Side-chain requirements of a minibinder against fluoroacetyl-CoA thioesterase

A site built from both strand and helix poses two chemical problems at once: polar backbone groups need hydrogen-bond partners when water is displaced, and nonpolar surfaces need side chains of matching shape. The fluoroacetyl-CoA thioesterase from Bacteroidota presents such a site, examined here through a ranked series of variants of a 68-residue minibinder. All structures and binding effects are model predictions, and experiments might show otherwise.

The target sequence is: MDIIHVPALPLNFEQKKIILAEDTASHYGSGLLEVFATPAMIAFMEKTCYEGIAHYLAPGYSSVGTKVHVEHLRAIRVGVKIHCEARLNTIDGKKLFFEVRVFDHQGVIGQGTHTRYIIDIEKFMLKL

The starting binder sequence is: DDGYRVEYEFDEKEKTWIFYGRKGDYLIIVRMYLKNGSPTMSAYAEYGFNYKLFELIERIFLEIIASQ

The two are predicted to dock like this:
Amino acid sequence: MDIIHVPALPLNFEQKKIILAEDTASHYGSGLLEVFATPAMIAFMEKTCYEGIAHYLAPGYSSVGTKVHVEHLRAIRVGVKIHCEARLNTIDGKKLFFEVRVFDHQGVIGQGTHTRYIIDIEKFMLKL
Amino acid sequence: DDGYRVEYEFDEKEKTWIFYGRKGDYLIIVRMYLKNGSPTMSAYAEYGFNYKLFELIERIFLEIIASQ
Repeated sequence: MDIIHVPALPLNFEQKKIILAEDTASHYGSGLLEVFATPAMIAFMEKTCYEGIAHYLAPGYSSVGTKVHVEHLRAIRVGVKIHCEARLNTIDGKKLFFEVRVFDHQGVIGQGTHTRYIIDIEKFMLKL
Repeated sequence: DDGYRVEYEFDEKEKTWIFYGRKGDYLIIVRMYLKNGSPTMSAYAEYGFNYKLFELIERIFLEIIASQ
């Protein structure tokens, strides 16, 4: 109960970035094209969720990603500014259910859902 | 093989490549298809998203289409 305190649901988080060379399919080894890589998009979505919710967790707690279900809909090039919006819709015990989307000024690049699980950092590290 | 396992199939009805990746408890299912003529990829992961497993799936897909 007291491991997370949010004022109301849904709760929205946003981050912005510019696509860099290290964010590309060619850099990740997943393609030859200098376009935004799917793993980089997923990392951006996860980062937006975990950094956003971290402010609402009690000391000694964090969250780990458990489920990802997303579509990568459009290729975009290095240098494009992108946004990620993460919407926390539901908290069920230790589970956090997010909707995520990444977009630029022309529209949606990728979207879907992400689930995170709240962990006690010390206990989690002992189980490794 | 360092514990990474990838199986794949082509669904003729949906015109979709489906990849099933595993590493220990990690499970990733990747679908690759056209949506309104545009290449689209969906990714589902259970028990955490393993980025290396996903990148292996993408590399295998590129090898498949390059051989066509």

In the starting model, the binder's fourth strand pairs with the target strand spanning Val64 to His72, while its helix lies against the target helix that begins at Thr38. Each trial makes one substitution in the parent, the best binder up to that point, and is compared with it.

Relative to the parent, Glu55 to Phe is predicted to bind worse. The glutamate, on the binder helix, rests against target Tyr28, whereas the variant cannot be placed reliably on the target. An aromatic ring might seem a reasonable neighbour for tyrosine, and the contacts do not explain the loss.

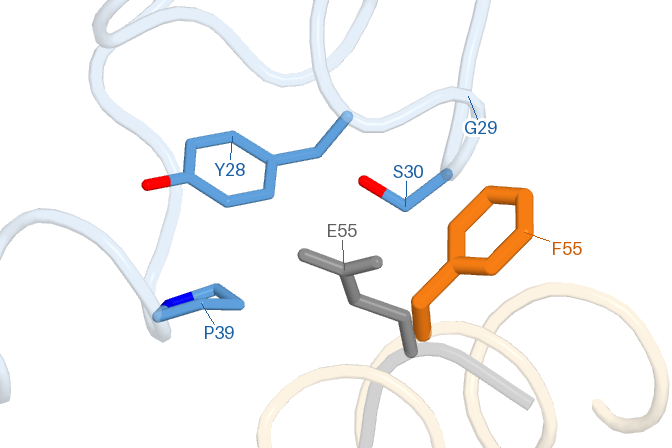
Glu55 to Phe near target Tyr28, Ser30 and Pro39, with the old side chain gray, the new one orange and target residues blue. Only one of the repeated predictions is pictured each time, with dashes for its possible hydrogen bonds; some don't hold up in repeat predictions, and the text doesn't count them.

Ala45 to Asp seems, in the model, to hurt binding severely. This fourth-strand alanine forms a backbone hydrogen bond with target Val68, and no dependable complex emerges with aspartate. A likely reason is the cost of stripping water from a carboxylate beside the paired strands.

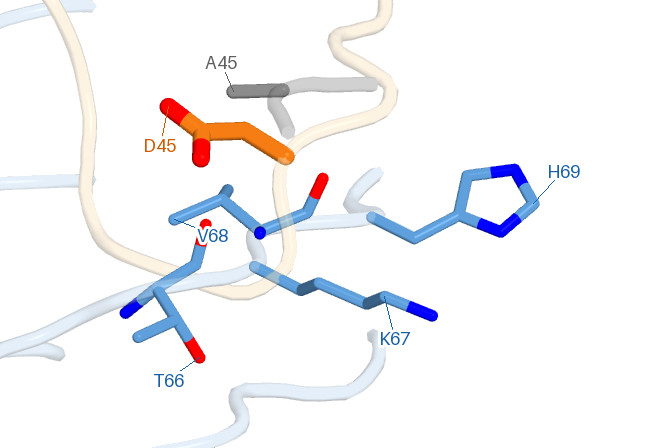
Ala45 to Asp, overlaid on the parent's pose, with target Thr66 to His69.

With Ser42 to Met, the binder's predicted hold on the target loosens greatly. The serine, also on the fourth strand, only grazes target Val70 and Glu71, yet methionine leaves the binding mode uncertain. There may be too little room here for a long side chain.

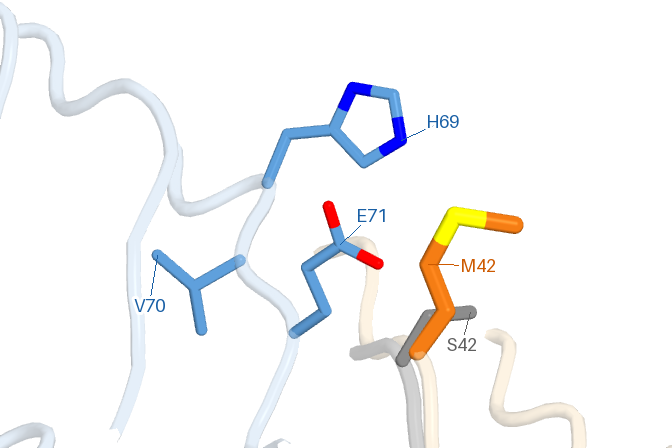
Ser42 to Met beside target His69, Val70 and Glu71.

Under Tyr51 to Glu, computed affinity holds roughly steady, and the parent is retained. From the binder helix, the tyrosine contacts target Pro39, Ile42 and Ala43, and hydrogen-bonds to the target's Glu46 and Ala43 backbone. Glutamate keeps only the proline contact, while binder Phe49 moves from target Val68 to that same proline. Why so much lost contact costs so little is unclear.

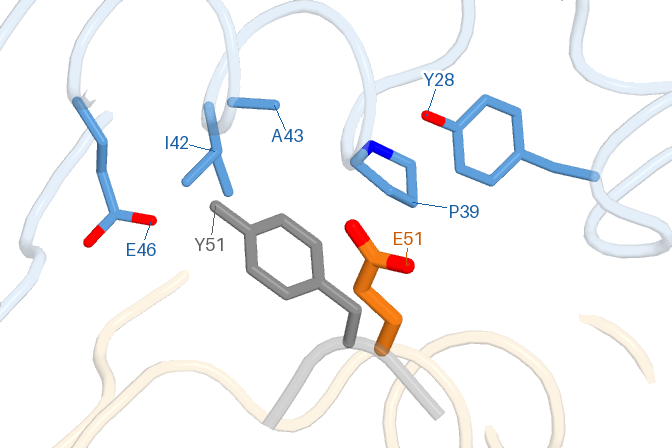
Tyr51 to Glu with target Tyr28, Pro39, Ile42, Ala43 and Glu46.

With Ala43 to Gln, modelled binding weakens sharply. The binder's alanine pairs through its backbone with target Val70, and the glutamine variant finds no convincing placement. The longer side chain is probably hard to accommodate between the target's strand and helix.

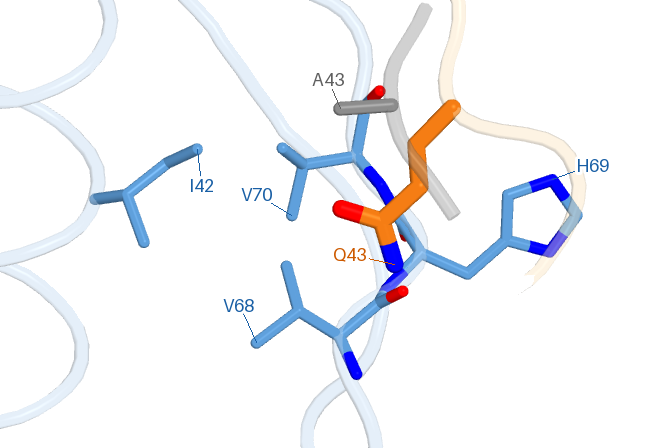
Ala43 to Gln, overlaid on the parent's pose, with target Ile42 and Val68 to Val70.

Bearing the Phe49 to Leu substitution, the binder is expected to bind less strongly. Phe49 reaches from the loop after the fourth strand to target Ile42 and Val68, and with leucine the complex is poorly defined. Leucine is also nonpolar, which suggests that the size or flatness of the ring matters.

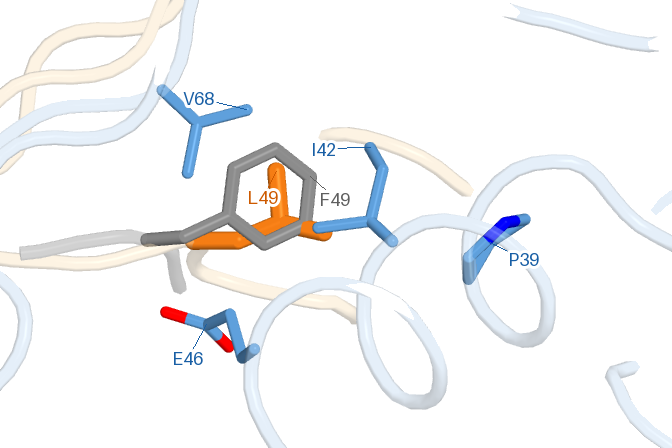
Phe49 to Leu among target Pro39, Ile42, Glu46 and Val68.

Relative to the parent, Phe54 to Leu is predicted to bind far better, and it is carried forward. On the binder helix, phenylalanine touches target Thr38 and Pro39, while leucine touches only the proline. The whole binder also shifts, and its strand pairing slips by two residues: binder Pro39 now pairs with target His72, binder Met41 with target Val70, and binder Ala43 with target Val68. Met41 gains contact with target Ile42, and at target Glu71 the binder loses its Tyr33 hydrogen bond but gains packing from Lys35. The smaller side chain plausibly helps by letting the entire interface settle differently.

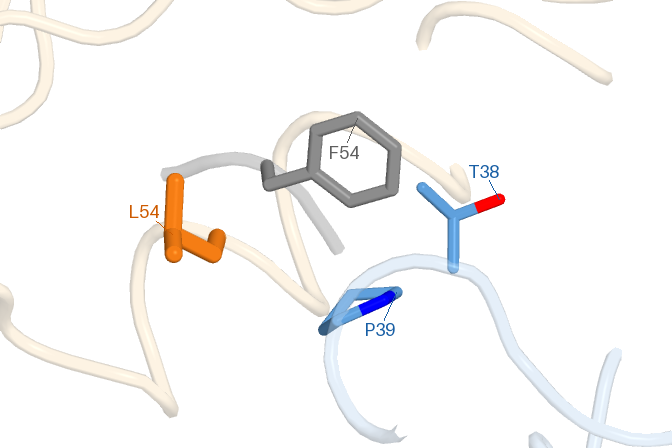
Phe54 to Leu beside target Thr38 and Pro39.

Ala43 to Ile appears to hurt predicted binding. Isoleucine adds contacts with target Thr38, Ile42 and Val70, but its backbone partner reverts from target Val68 to Val70. Binder Met41 likewise returns to target His72 and leaves target Ile42. The added bulk seems to favor the earlier strand register, at a cost that the new contacts do not repay.

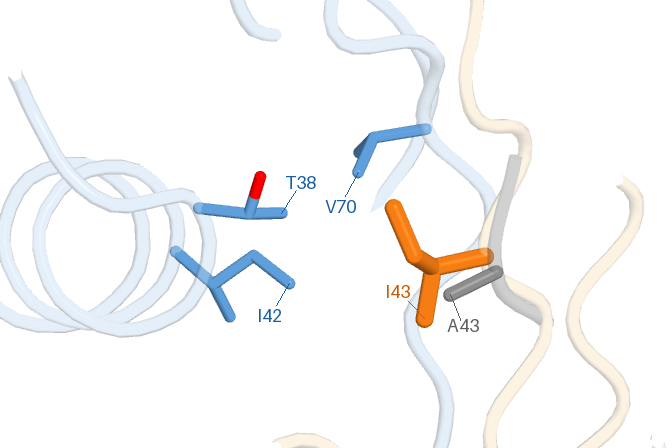
Ala43 to Ile, with the parent overlaid on the variant's pose, near target Thr38, Ile42 and Val70.

With Thr40 to Phe, the modelled hold on the target loosens markedly. The threonine, early in the fourth strand, lies against target Glu71, and the variant has no trustworthy bound arrangement. A large ring may crowd that glutamate and its salt bridge to binder Lys35.

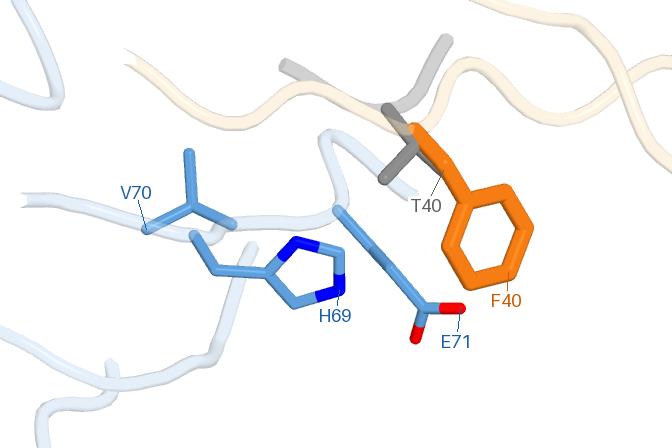
Thr40 to Phe, overlaid on the parent's pose, with target His69, Val70 and Glu71.

Under Leu62 to Asp, predicted affinity goes down. Neither residue makes a lasting contact with the target, so the interface offers no direct explanation. Aspartate is a poorer helix former than leucine and may destabilize the binder helix in which it sits.

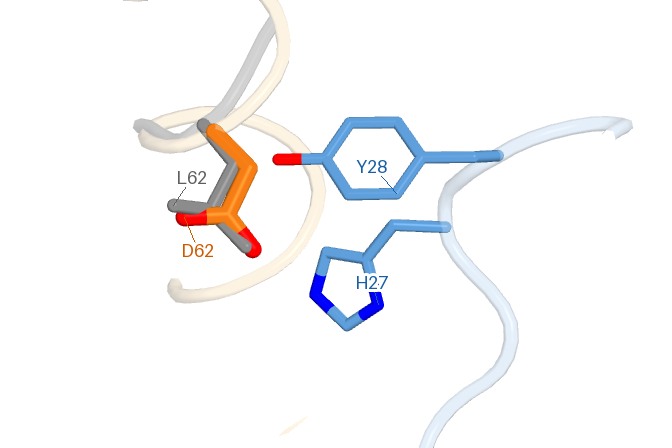
Leu62 to Asp with target His27 and Tyr28.

With Arg59 to Ile, computed binding stays about level, and the substitution is not kept. The arginine, on the binder helix, brushes target Ser26 and Tyr28, whereas isoleucine settles against Tyr28. This peripheral nonpolar contact apparently brings little net benefit.

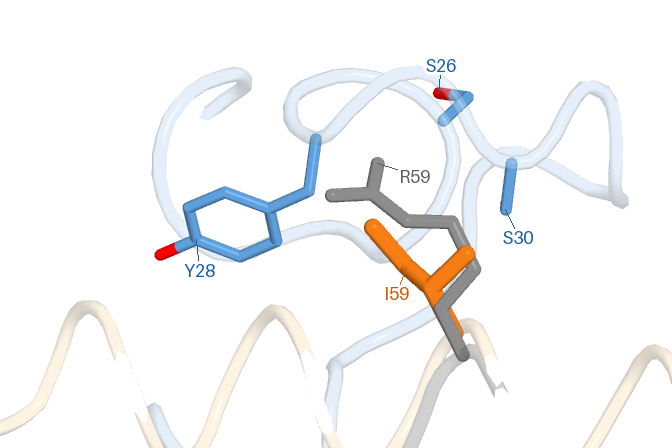
Arg59 to Ile near target Ser26, Tyr28 and Ser30.

Bearing Met41 to Asp, the binder is predicted to bind far less strongly. Methionine supplies both a backbone hydrogen bond to target Val70 and side-chain packing against target Ile42. The aspartate variant cannot be positioned with confidence, probably because a short, charged group is a poor cover for this nonpolar surface.

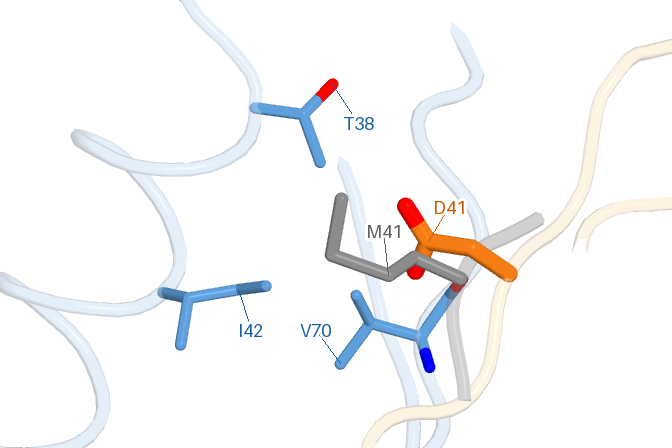
Met41 to Asp, overlaid on the parent's pose, with target Thr38, Ile42 and Val70.

Compared with the parent, Tyr51 to Phe is expected to bind far worse. Tyrosine covers target Pro39, Ile42 and Ala43 and hydrogen-bonds to target Glu46, and removing its hydroxyl leaves no well-defined complex. That bond may matter in the present pose, but glutamate is tolerated without it in the starting design. The position may therefore prefer some polar character, or its demands may have changed with the register.

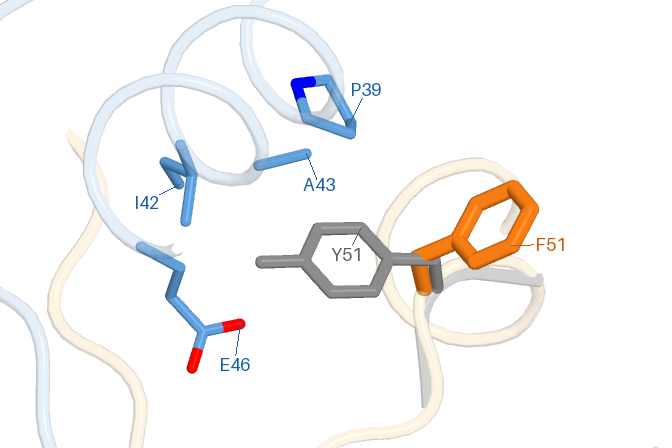
Tyr51 to Phe, overlaid on the parent's pose, with target Pro39, Ile42, Ala43 and Glu46.

Lys35 to Leu seems to do great harm to modelled binding. From the third strand, lysine lies along target Glu71 and forms a salt bridge with it. Leucine cannot pair with that charge, which may be why the variant lacks a reliable binding mode.

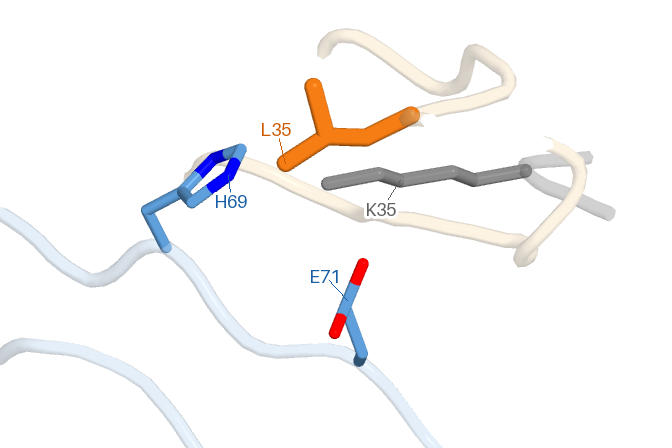
Lys35 to Leu, overlaid on the parent's pose, with target His69 and Glu71.

With Tyr47 to Asp, the predicted hold on the target tightens, and the variant becomes the parent. Both residues touch target Phe124 from the binder loop, but aspartate adds a salt bridge to target Lys127. Binder Phe49 also gains contact with target Ile42. The likeliest source of the improvement is a charge pair acquired without giving up the existing contact.

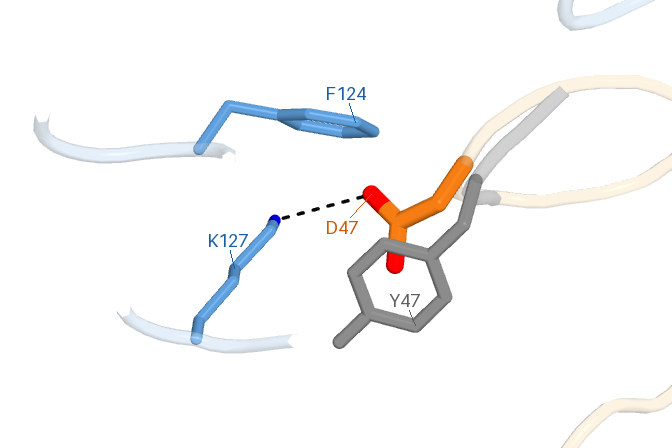
Tyr47 to Asp beside target Phe124 and Lys127.

Under Phe49 to His, computed affinity falls steeply. In this parent, the phenyl ring sits among target Ile42, Glu46 and the stretch from Gly65 to Val68, while histidine yields no credible placement. Together with the leucine result, this suggests that the pocket needs a side chain that is both aromatic and nonpolar.

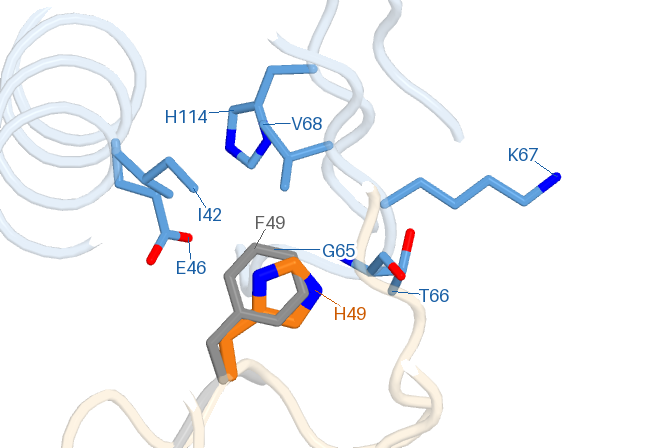
Phe49 to His, overlaid on the parent's pose, with target Ile42, Glu46, Gly65 to Val68 and His114.

With Glu55 to Phe, now made in the current parent, predicted binding improves, and the substitution is kept. Glutamate touches only target Pro39, whereas the ring spreads over target Ala37, Pro39 and Ala40. Binder Met41 also gains contact with that proline, and binder Phe49 exchanges target Ile42 for His114. The same substitution is unfavorable in the starting design, where the position lies against target Tyr28, so the shifted pose has probably brought a suitable nonpolar patch within reach.

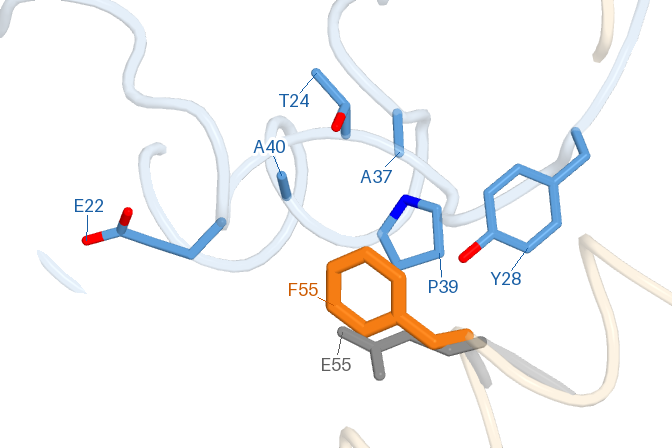
Glu55 to Phe with target Tyr28, Ala37, Pro39 and Ala40.

Bearing Ala45 to Ser, the binder is modelled to bind with about the same strength, and alanine stays. Either residue makes the backbone hydrogen bond to target Thr66, although with serine binder Asp47 loses contact with target Phe124. A small neutral side chain seems acceptable here, unlike the aspartate tried in the earlier register.

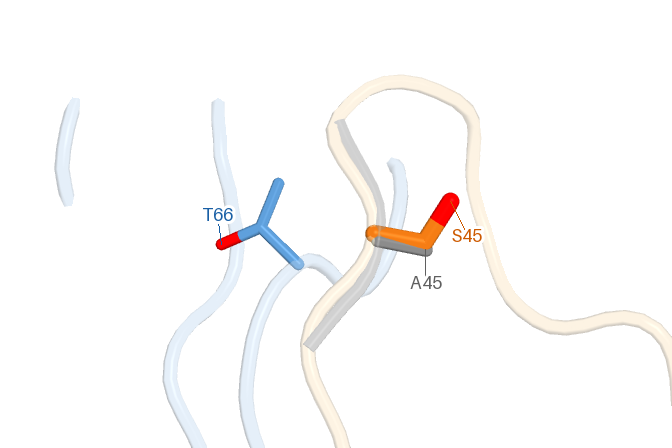
Ala45 to Ser beside target Thr66.

Relative to the parent, Glu46 to Asp is predicted to bind about the same, and it is not adopted. This binder loop residue only skims target Thr66 as glutamate, and target Val64 and Thr66 as aspartate. Shortening so lightly engaged a side chain, with its charge preserved, presumably changes little.

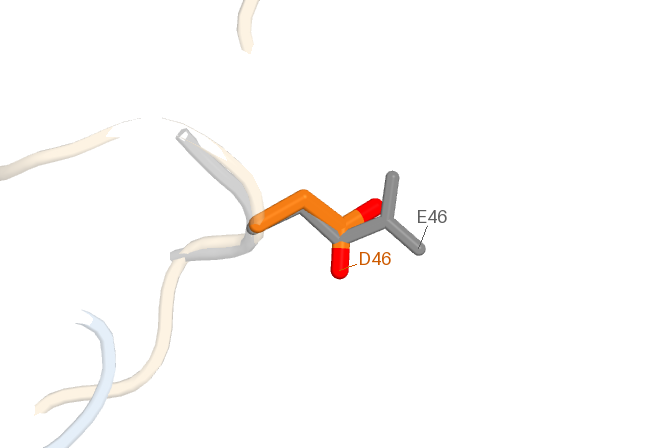
Glu46 to Asp in the binder, with no target residue near enough to be drawn.

The best design of the series combines Phe54 to Leu, Tyr47 to Asp and Glu55 to Phe. It has a confidently modelled interface and is predicted to bind far better than the starting design.

Its sequence is: DDGYRVEYEFDEKEKTWIFYGRKGDYLIIVRMYLKNGSPTMSAYAEDGFNYKLLFLIERIFLEIIASQ

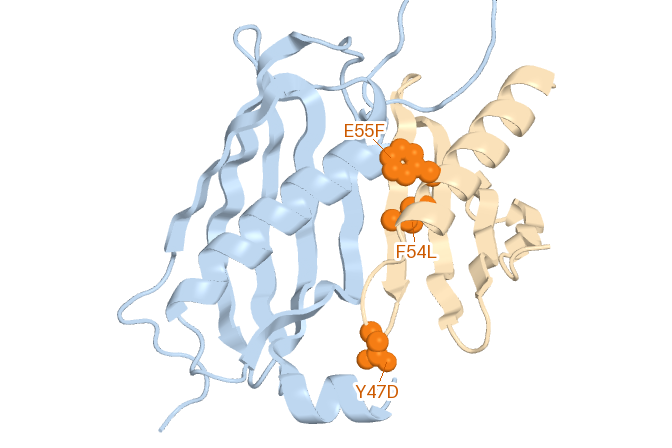
The whole final complex, with the target pale blue, the binder pale orange and side chains that differ from the start as orange spheres.

The predictions favor a binder that pairs with the target strand in a particular register, with binder Pro39, Met41, Ala43, Ala45 and Gly48 bonding through the backbone to target His72, Val70, Val68, Thr66 and Gly65, respectively. Along the binder strand, they favor compact side chains at positions 40, 42, 43 and 45 and a nonpolar methionine at 41 that reaches the target helix. Added bulk at 40, 42 or 43 and aspartate at 41 or 45 are the changes to avoid.

Beyond the strand, the favored binder places Phe49 between the target's strand and helix and keeps Tyr51, with its hydroxyl, beside target Glu46. It carries leucine in place of a ring at 54 and, in the resulting pose, phenylalanine at 55 over the patch around target Pro39. Complementary charges flank this core, with binder Lys35 meeting target Glu71 and binder Asp47 meeting target Lys127. The predictions disfavor removing the charge at binder position 35, placing a smaller or more polar residue at 49, and introducing aspartate at 62, even though that helix position makes no steady contact with the target.